# Changing a minibinder against a RelE/ParE family toxin

The binder covers a patch made of a helical stretch of the target and neighbouring loop and strand residues. Aliphatic and aromatic side chains lie there alongside polar groups and two arginines. The target is a type II toxin-antitoxin system RelE/ParE family toxin from Verrucomicrobiota.

Target sequence: MTVVYHPDFAADVRRFASQYGTISVRLDHRFRLEVDEAIAVIKDNPTSAGHFLNTGSLVLREVRRRNLYIFPFFVLYGLTETHLVFGSLIPSASDPLTWLNRFSDATGS

Starting binder: GISERELINILSEYLQLRSKVKRKEKSGEVKISPEQRRRLRKLQRAHQKAVQRWRKSEEQAQEAMEALAKRARELIKYYKELLAQ

Here is the predicted structure of the unmutated complex.
């Protein structure tokens, strides 16, 4: 399975880690480690590592989320038959459906 | 006391709100009066003092852990010598 990172996913990680860094460099580092761990678990278990999202779309049926451990964020990722796509890192209180456009033009999201 | 998870949740909420207000002030959706700015600065100063106290406590805890490890390693070496005699 080919792994793809949306450019905005990397930007999300940098942005939020930098915010924690304004408090302490240790929080920045711990946040990044939790993101890396979540990515690794998802890559090892792409169909079972997270929770399926009901998108209401017949085309975008394989979008999933996985919460980080301590930090209140989740990784939003999508699956096709051939690709694993890391789309967003977003706060847990946010509506994950607002980032669906990172996965497909066919969704109308 | 509060747990590490509770602290991180609190800090995360603070950071998200800080970012949101900054964005909305730049766009004109939020206007901050001089009095509100003064109150915000006071709260920010108190927060910064708490951050510095917290950082110092972490440094002291790290130094203590390193000292404990050093003394334990010395004992390990000596017990290994005793077992070898």
């Amino acid at each position: 399975m080919t792994v793809v990172y949306h450019p905005d996913f990397a930007a999300d990680v940098r942005r939020f880690a930098s915010q924690y860094g304004t408090i302490s460099v240790r929080l920045d580092h711990r946040f990044r480690l939790e993101v890396d761990e979540a990515i690794a678990v998802i890559k090892d278990n792409p169909t079972s590592a997270g929770h399926f999202l009901n998108t209401g779309s017949l085309v975008l049926r394989e979008v999933r989320r996985r919460n980080l451990y301590i930090f209140p964020f989740f990784v939003l990722y999508g699956l096709t038959e051939t690709h694993l796509v890391f789309g967003s890192l977003i706060p847990s209180a946010s509506d994950p459906l607002t980032w669906l456009n990172r996965f497909s033009d066919a969704t109308g999201s | 006391g509060i747990s590490e998870r509770e602290l991180i949740n609190i800090l995360s909420e603070y950071l998200q709100l800080r970012s949101k207000v900054k964005r909305k002030e730049k766009s004109g959706e939020v206007k901050i009066s001089p009095e509100q700015r003064r109150r915000l600065r006071k709260l920010q100063r108190a927060h910064q003092k708490a951050v510095q106290r917290w950082r110092k406590s972490e440094e002291q805890a790290q130094e203590a852990m390193e000292a404990l490890a050093k003394r334990a390693r010395e004992l390990i070496k000596y017990y290994k010598e005793l077992l070898a005699q």

The binder's first helix lies across target Y20, I23, L27 and I70 to P72, while its second helix meets target I23, S24 and L27. Target residues are always marked as such, and all others belong to the binder. Each variant is made from the running best and compared with it. All structures and outcomes here come from computation rather than measurement.

## 1. R5L and Q16M

This variant scores below the starting design. Originally, R5 hydrogen-bonds to the backbone of target Y69 and rests on target I70, while Q16 touches target P91. Leucine's side chain cannot make that hydrogen bond, a possible cause, but the variant has no reliably modelled position and the two changes cannot be separated.

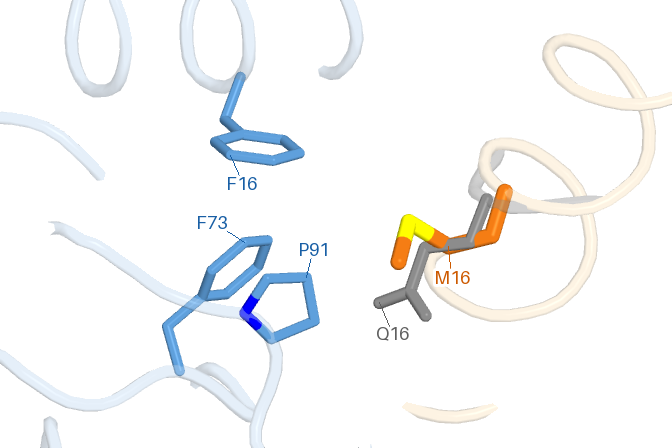
Q16M near target F16, F73 and P91, with the old side chain gray, the new one orange and target residues blue. Throughout, dashed lines are the polar contacts of just the one model drawn; the discussion ignores those that don't recur across predictions.

## 2. L15F and R53Q

The pair scores about level with the running best and is not kept. Phenylalanine covers target Q19, Y20 and I23 as leucine does, and position 53 makes no lasting contact either way. I8 gains contacts with target Y20, perhaps offsetting the hydrogen bonds lost from S12 to target Y20 and from R18 to target T22.

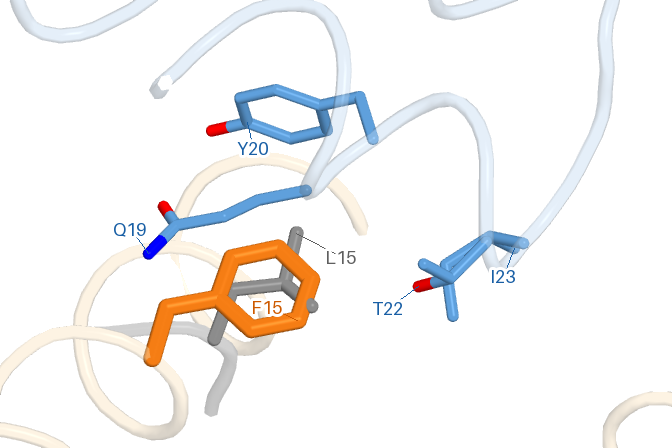
L15F beside target Q19, Y20, T22 and I23.

## 3. I8T

By the score, I8T is far inferior. I8 sits against the hydrophobic target residues L27, I70 and F71, whereas with threonine the binder cannot be placed confidently. A smaller side chain bearing a hydroxyl probably suits this oily patch poorly.

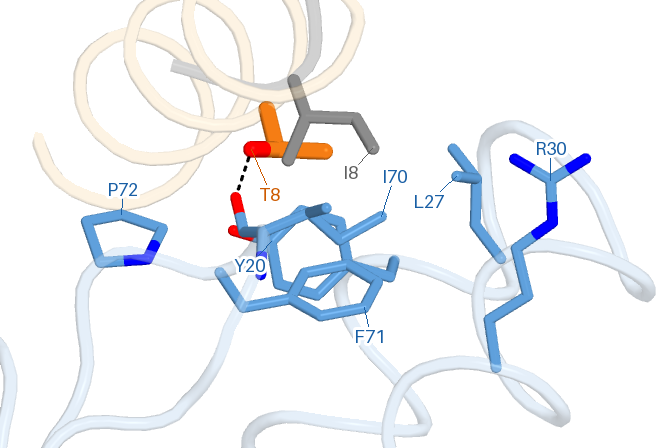
I8T among target L27, I70, F71 and their neighbours.

## 4. L15S and V51M

Together these score far below the running best. L15 normally covers target Q19, Y20 and I23, and V51 only grazes target I23. No dependable arrangement emerges for the variant. Losing leucine's nonpolar surface is a plausible cause, though the longer methionine may contribute.

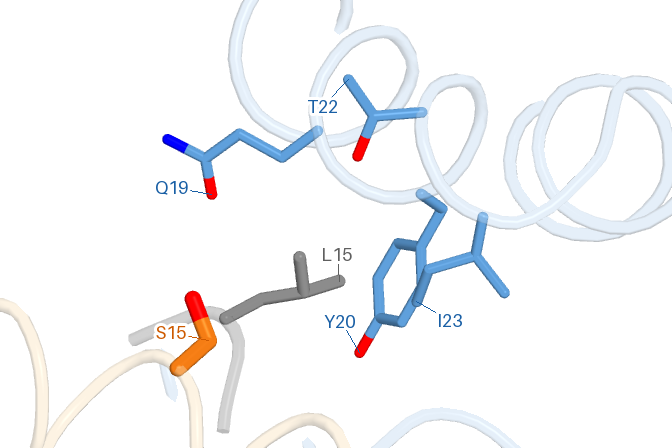
L15S with target Q19, Y20, T22 and I23.

## 5. R5K and R55Q

The score is essentially unchanged, so the starting design stays. Lysine preserves the hydrogen bond to the backbone of target Y69 but not the contact with target I70. Q55 gives up arginine's bond to the backbone of target I23 and just brushes target S24. Elsewhere, Y14 gains contact with target I23 and W54 leaves target S24.

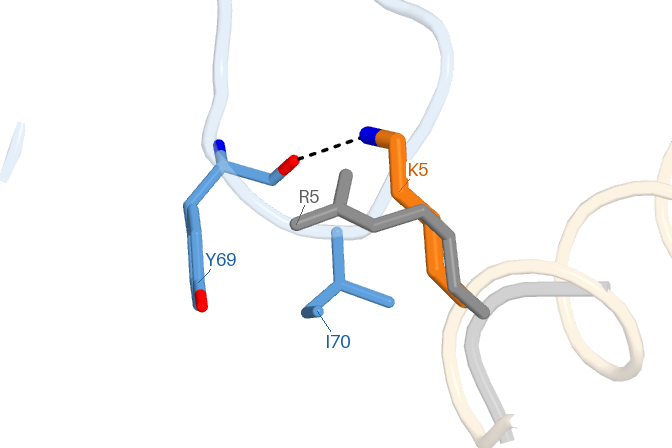
R5K beside target Y69 and I70.

## 6. L15V

L15V scores below the running best. Leucine's contacts with target Q19, Y20 and I23 give way to an uncertain placement of the binder. Valine is also hydrophobic, so its shorter reach or its weaker preference for helices may be responsible.

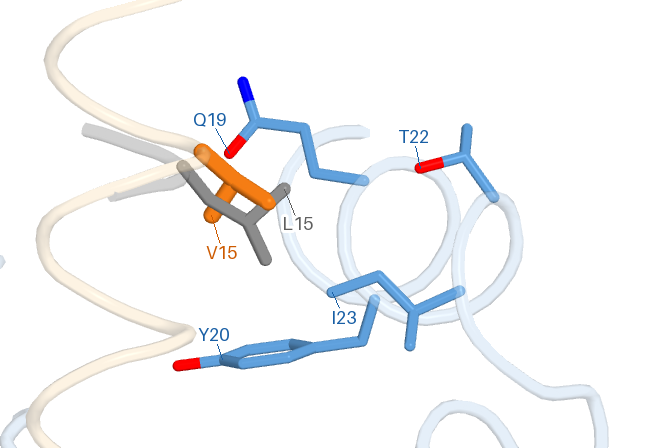
L15V facing target Q19, Y20, T22 and I23.

## 7. S12T and W54F

This variant is far superior by the score and becomes the running best. T12 keeps serine's hydrogen bond to target Y20, and its packing shifts from target Y20 and P72 to target P72 and F73. Threonine's extra methyl group plausibly suits those rings.

F54 lies against target I23 and S24, where tryptophan meets target S24 and L27. E58 also loses its salt bridge to target R26. Either change, or both, could supply the gain.

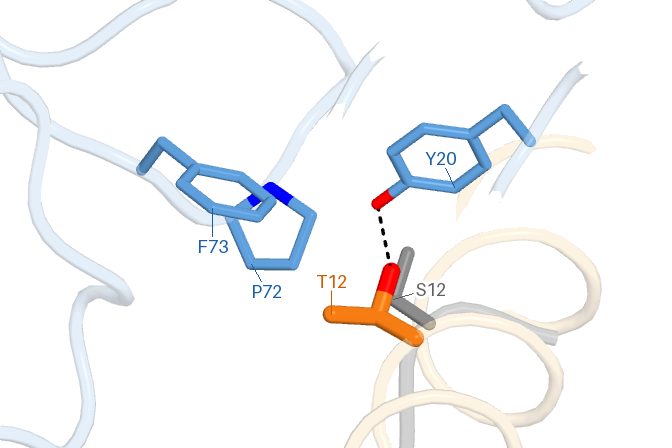
S12T near target Y20, P72 and F73.

## 8. E4S and R5N

With these changes the design falls far below the running best in score. E4's salt bridge to target R30 dwindles to a glancing contact. N5 still touches target I70 but lacks the hydrogen bond to the backbone of target Y69. Both replacements seem too short for the old interactions, though which loss matters is unresolved.

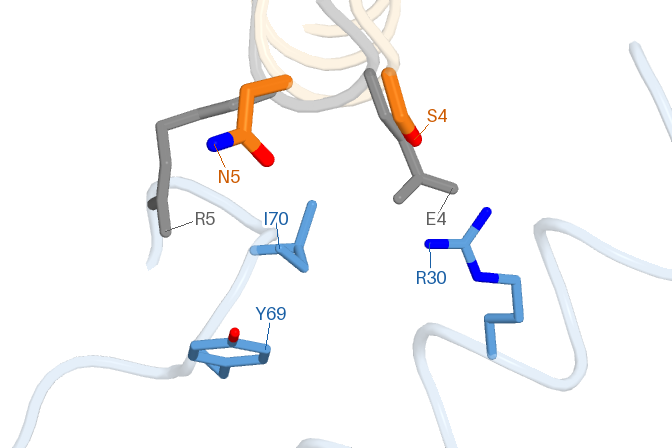
R5N and E4S with target R30, Y69 and I70.

## 9. F54R

F54R is far inferior by the score. Phenylalanine rests on target I23 and S24, while arginine finds no stable partner, and R55 loses a hydrogen bond to the backbone of target T22. This spot appears to prefer an aromatic ring to a flexible, charged chain.

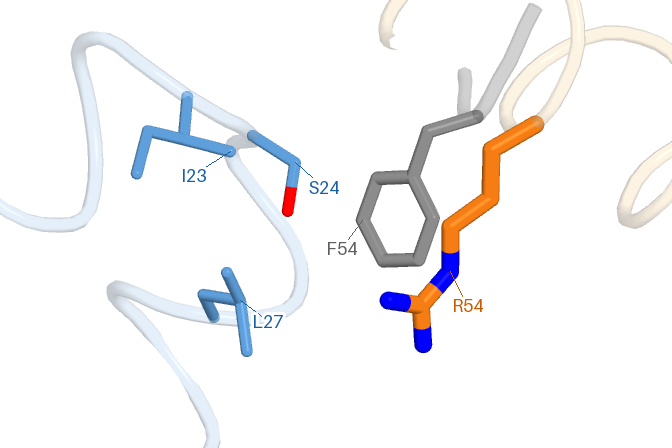
F54R beside target I23, S24 and L27.

## 10. T12S and E58D

This pair scores far below the running best. S12 retains threonine's contacts with target Y20 and P72 but loses target F73. D58 trades a hydrogen bond to target S24 for a salt bridge with target R26. S19 gains a hydrogen bond to target Q19, and R18 loses its own to target T22. The result fits a useful role for threonine's methyl group without isolating it.

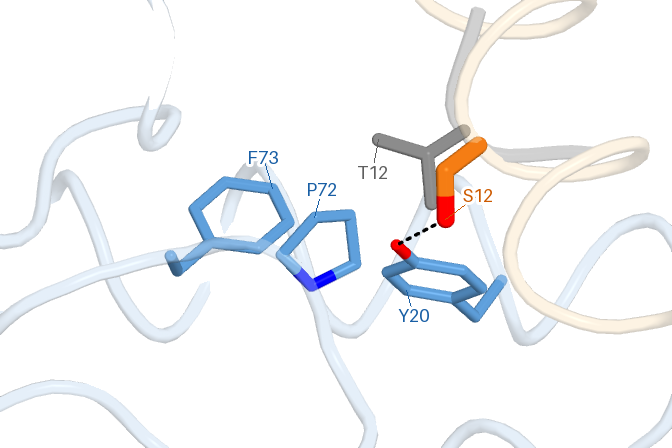
T12S with target Y20, P72 and F73.

## 11. S19N and E59L

The score marks this variant as inferior. N19 hydrogen-bonds to target Q19, which serine scarcely reaches, and position 59 has no persistent contact before or after. The contacts do not explain the decline.

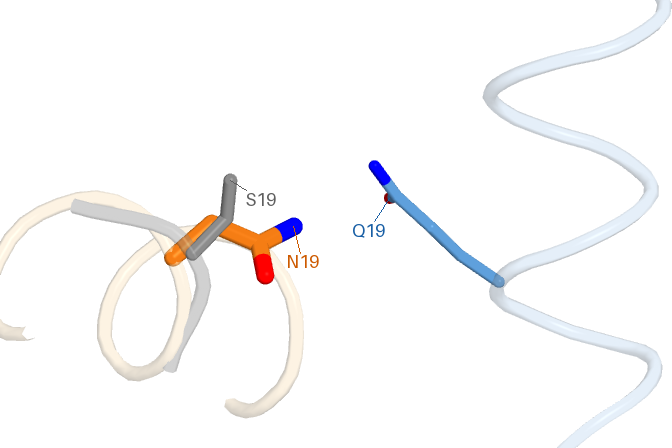
Binder S19N next to target Q19.

## 12. E4P and E58A

These two leave the design far inferior by the score. They remove the side chains that form a salt bridge with target R30 and contact target S24 and R26, and the complex is no longer modelled with confidence. Proline lacks a backbone NH and might also disturb the start of the first helix.

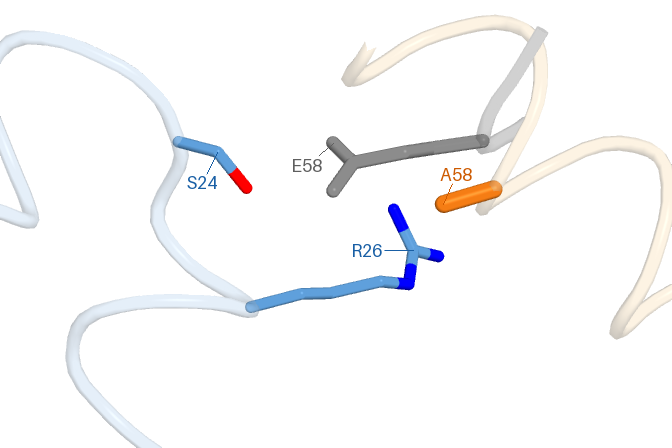
E58A near target S24 and R26, with the variant laid onto the earlier design's pose.

## 13. R5A and I8V

The variant scores far below the running best. A5 loses arginine's contacts with target Y69 and I70, whereas V8 still meets target I70 and F71 as isoleucine does. That points toward position 5, although this variant alone cannot divide the blame.

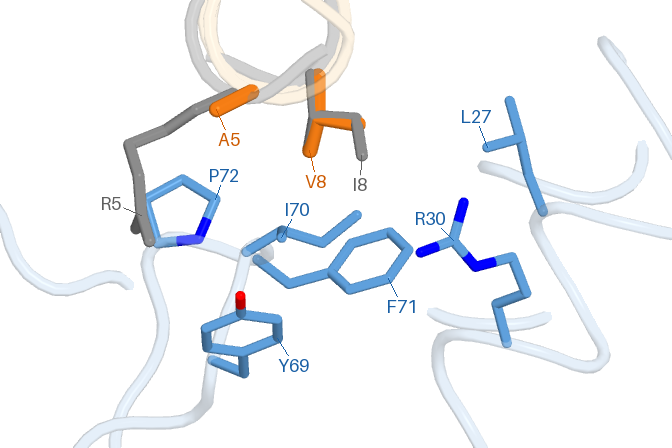
I8V and R5A with target Y69, I70, F71 and nearby residues.

## 14. E4D and Q52V

This combination scores above the running best, and both changes are carried forward. The shorter D4 keeps the salt bridge to target R30, and neither residue at position 52 contacts the target steadily. With the same partners before and after, the source of the gain is unclear.

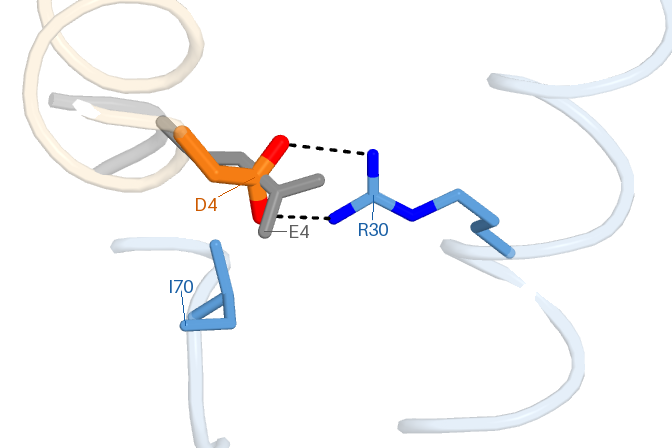
E4D beside target R30 and I70.

## 15. Q60G

Q60G is superior by the score and joins the running best. Neither version of this loop residue holds a contact with the target. Even so, the backbones of F54 and R55 gain hydrogen bonds to target R26, S19 gains one to target Q19, and E58 leaves target S24 and R26. Glycine's flexibility may let the end of the second helix settle differently.

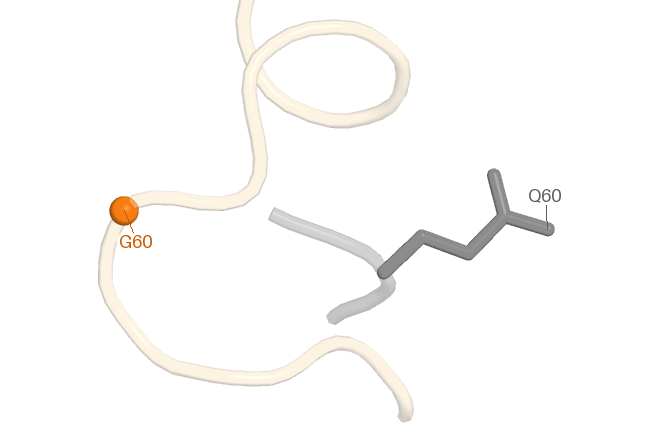
Q60G, with the old binder laid onto the new pose and no target residue near enough to draw.

## 16. L15W and R55Y

These changes score far below the running best. W15 keeps leucine's partners. Y55 lies on target I23 and S24, but position 55 loses its hydrogen bonds to target T22, I23 and R26. Those from R18, S19 and F54 also disappear, while I8 and E59 gain packing. Either bulky ring might shift the interface enough to break this polar network.

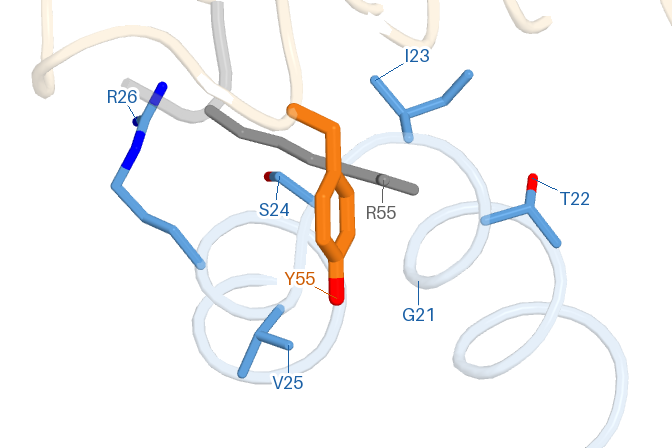
R55Y along target G21 to R26.

## 17. Y14F and R55E

The result is inferior by the score. F14 touches target I23 as tyrosine does. E55 hydrogen-bonds to target S24 in place of target T22, I23 and R26, while Q16 loses target P91 and S19 loses its bond to target Q19. Glutamate's side chain cannot donate hydrogen bonds to backbone carbonyls, which may contribute.

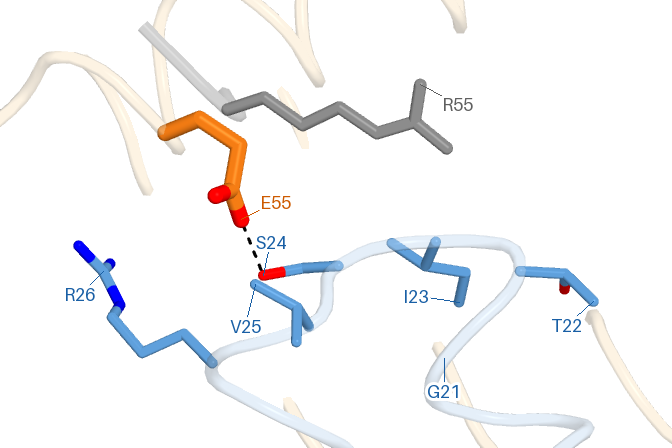
R55E along target G21 to R26.

## 18. D4R and I8V

The score stays about the same, and neither change is kept. V8 preserves the contacts with target I70 and F71. R4 replaces a salt bridge with a like charge near target R30, and E59 gains contacts with target S24 and R26. Either the salt bridge matters little or other effects compensate.

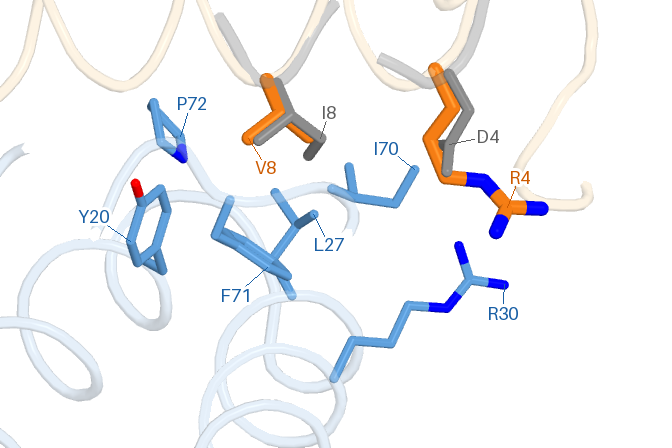
I8V and D4R near target R30, I70, F71 and their neighbours.

## The overall best and what the target wants

The overall best is variant 15, which carries E4D, S12T, Q52V, W54F and Q60G. It scores far above the start, and its interface is predicted with confidence.

Final binder: GISDRELINILTEYLQLRSKVKRKEKSGEVKISPEQRRRLRKLQRAHQKAVVRFRKSEEGAQEAMEALAKRARELIKYYKELLAQ

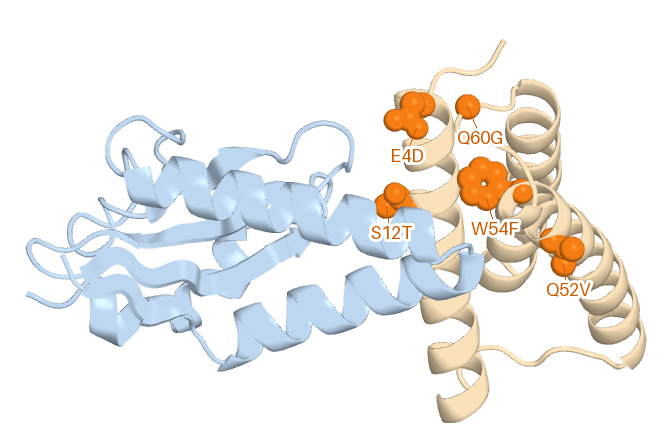
The final complex, with the target pale blue, the binder pale orange and side chains that differ from the start as orange spheres.

The predictions favor a hydrophobic core, with I8 on target I70 and F71, L15 on target Y20 and I23, and F54 on target I23, S24 and L27. L11, Y14 and V51 complete the cover of target I23. Valine at 8 and phenylalanine at 15 appear tolerable, each judged alongside another change. Position 12 seems best served by threonine, which offers a hydroxyl to target Y20 and nonpolar surface to target P72 and F73.

Around this core, they favor long hydrogen-bond donors that reach the target's backbone: arginine or lysine at 5, and arginine at 55, although glutamine there is tolerated in the starting design. Glycine is favored at loop position 60. Aspartate at 4 pairs with target R30, but that salt bridge does not appear essential.

The predictions argue against threonine at 8, valine at 15 and arginine at 54. Less directly, because these come from paired changes, they also disfavor serine or proline at 4, short or nonpolar side chains at 5, serine or tryptophan at 15, and tyrosine or glutamate at 55.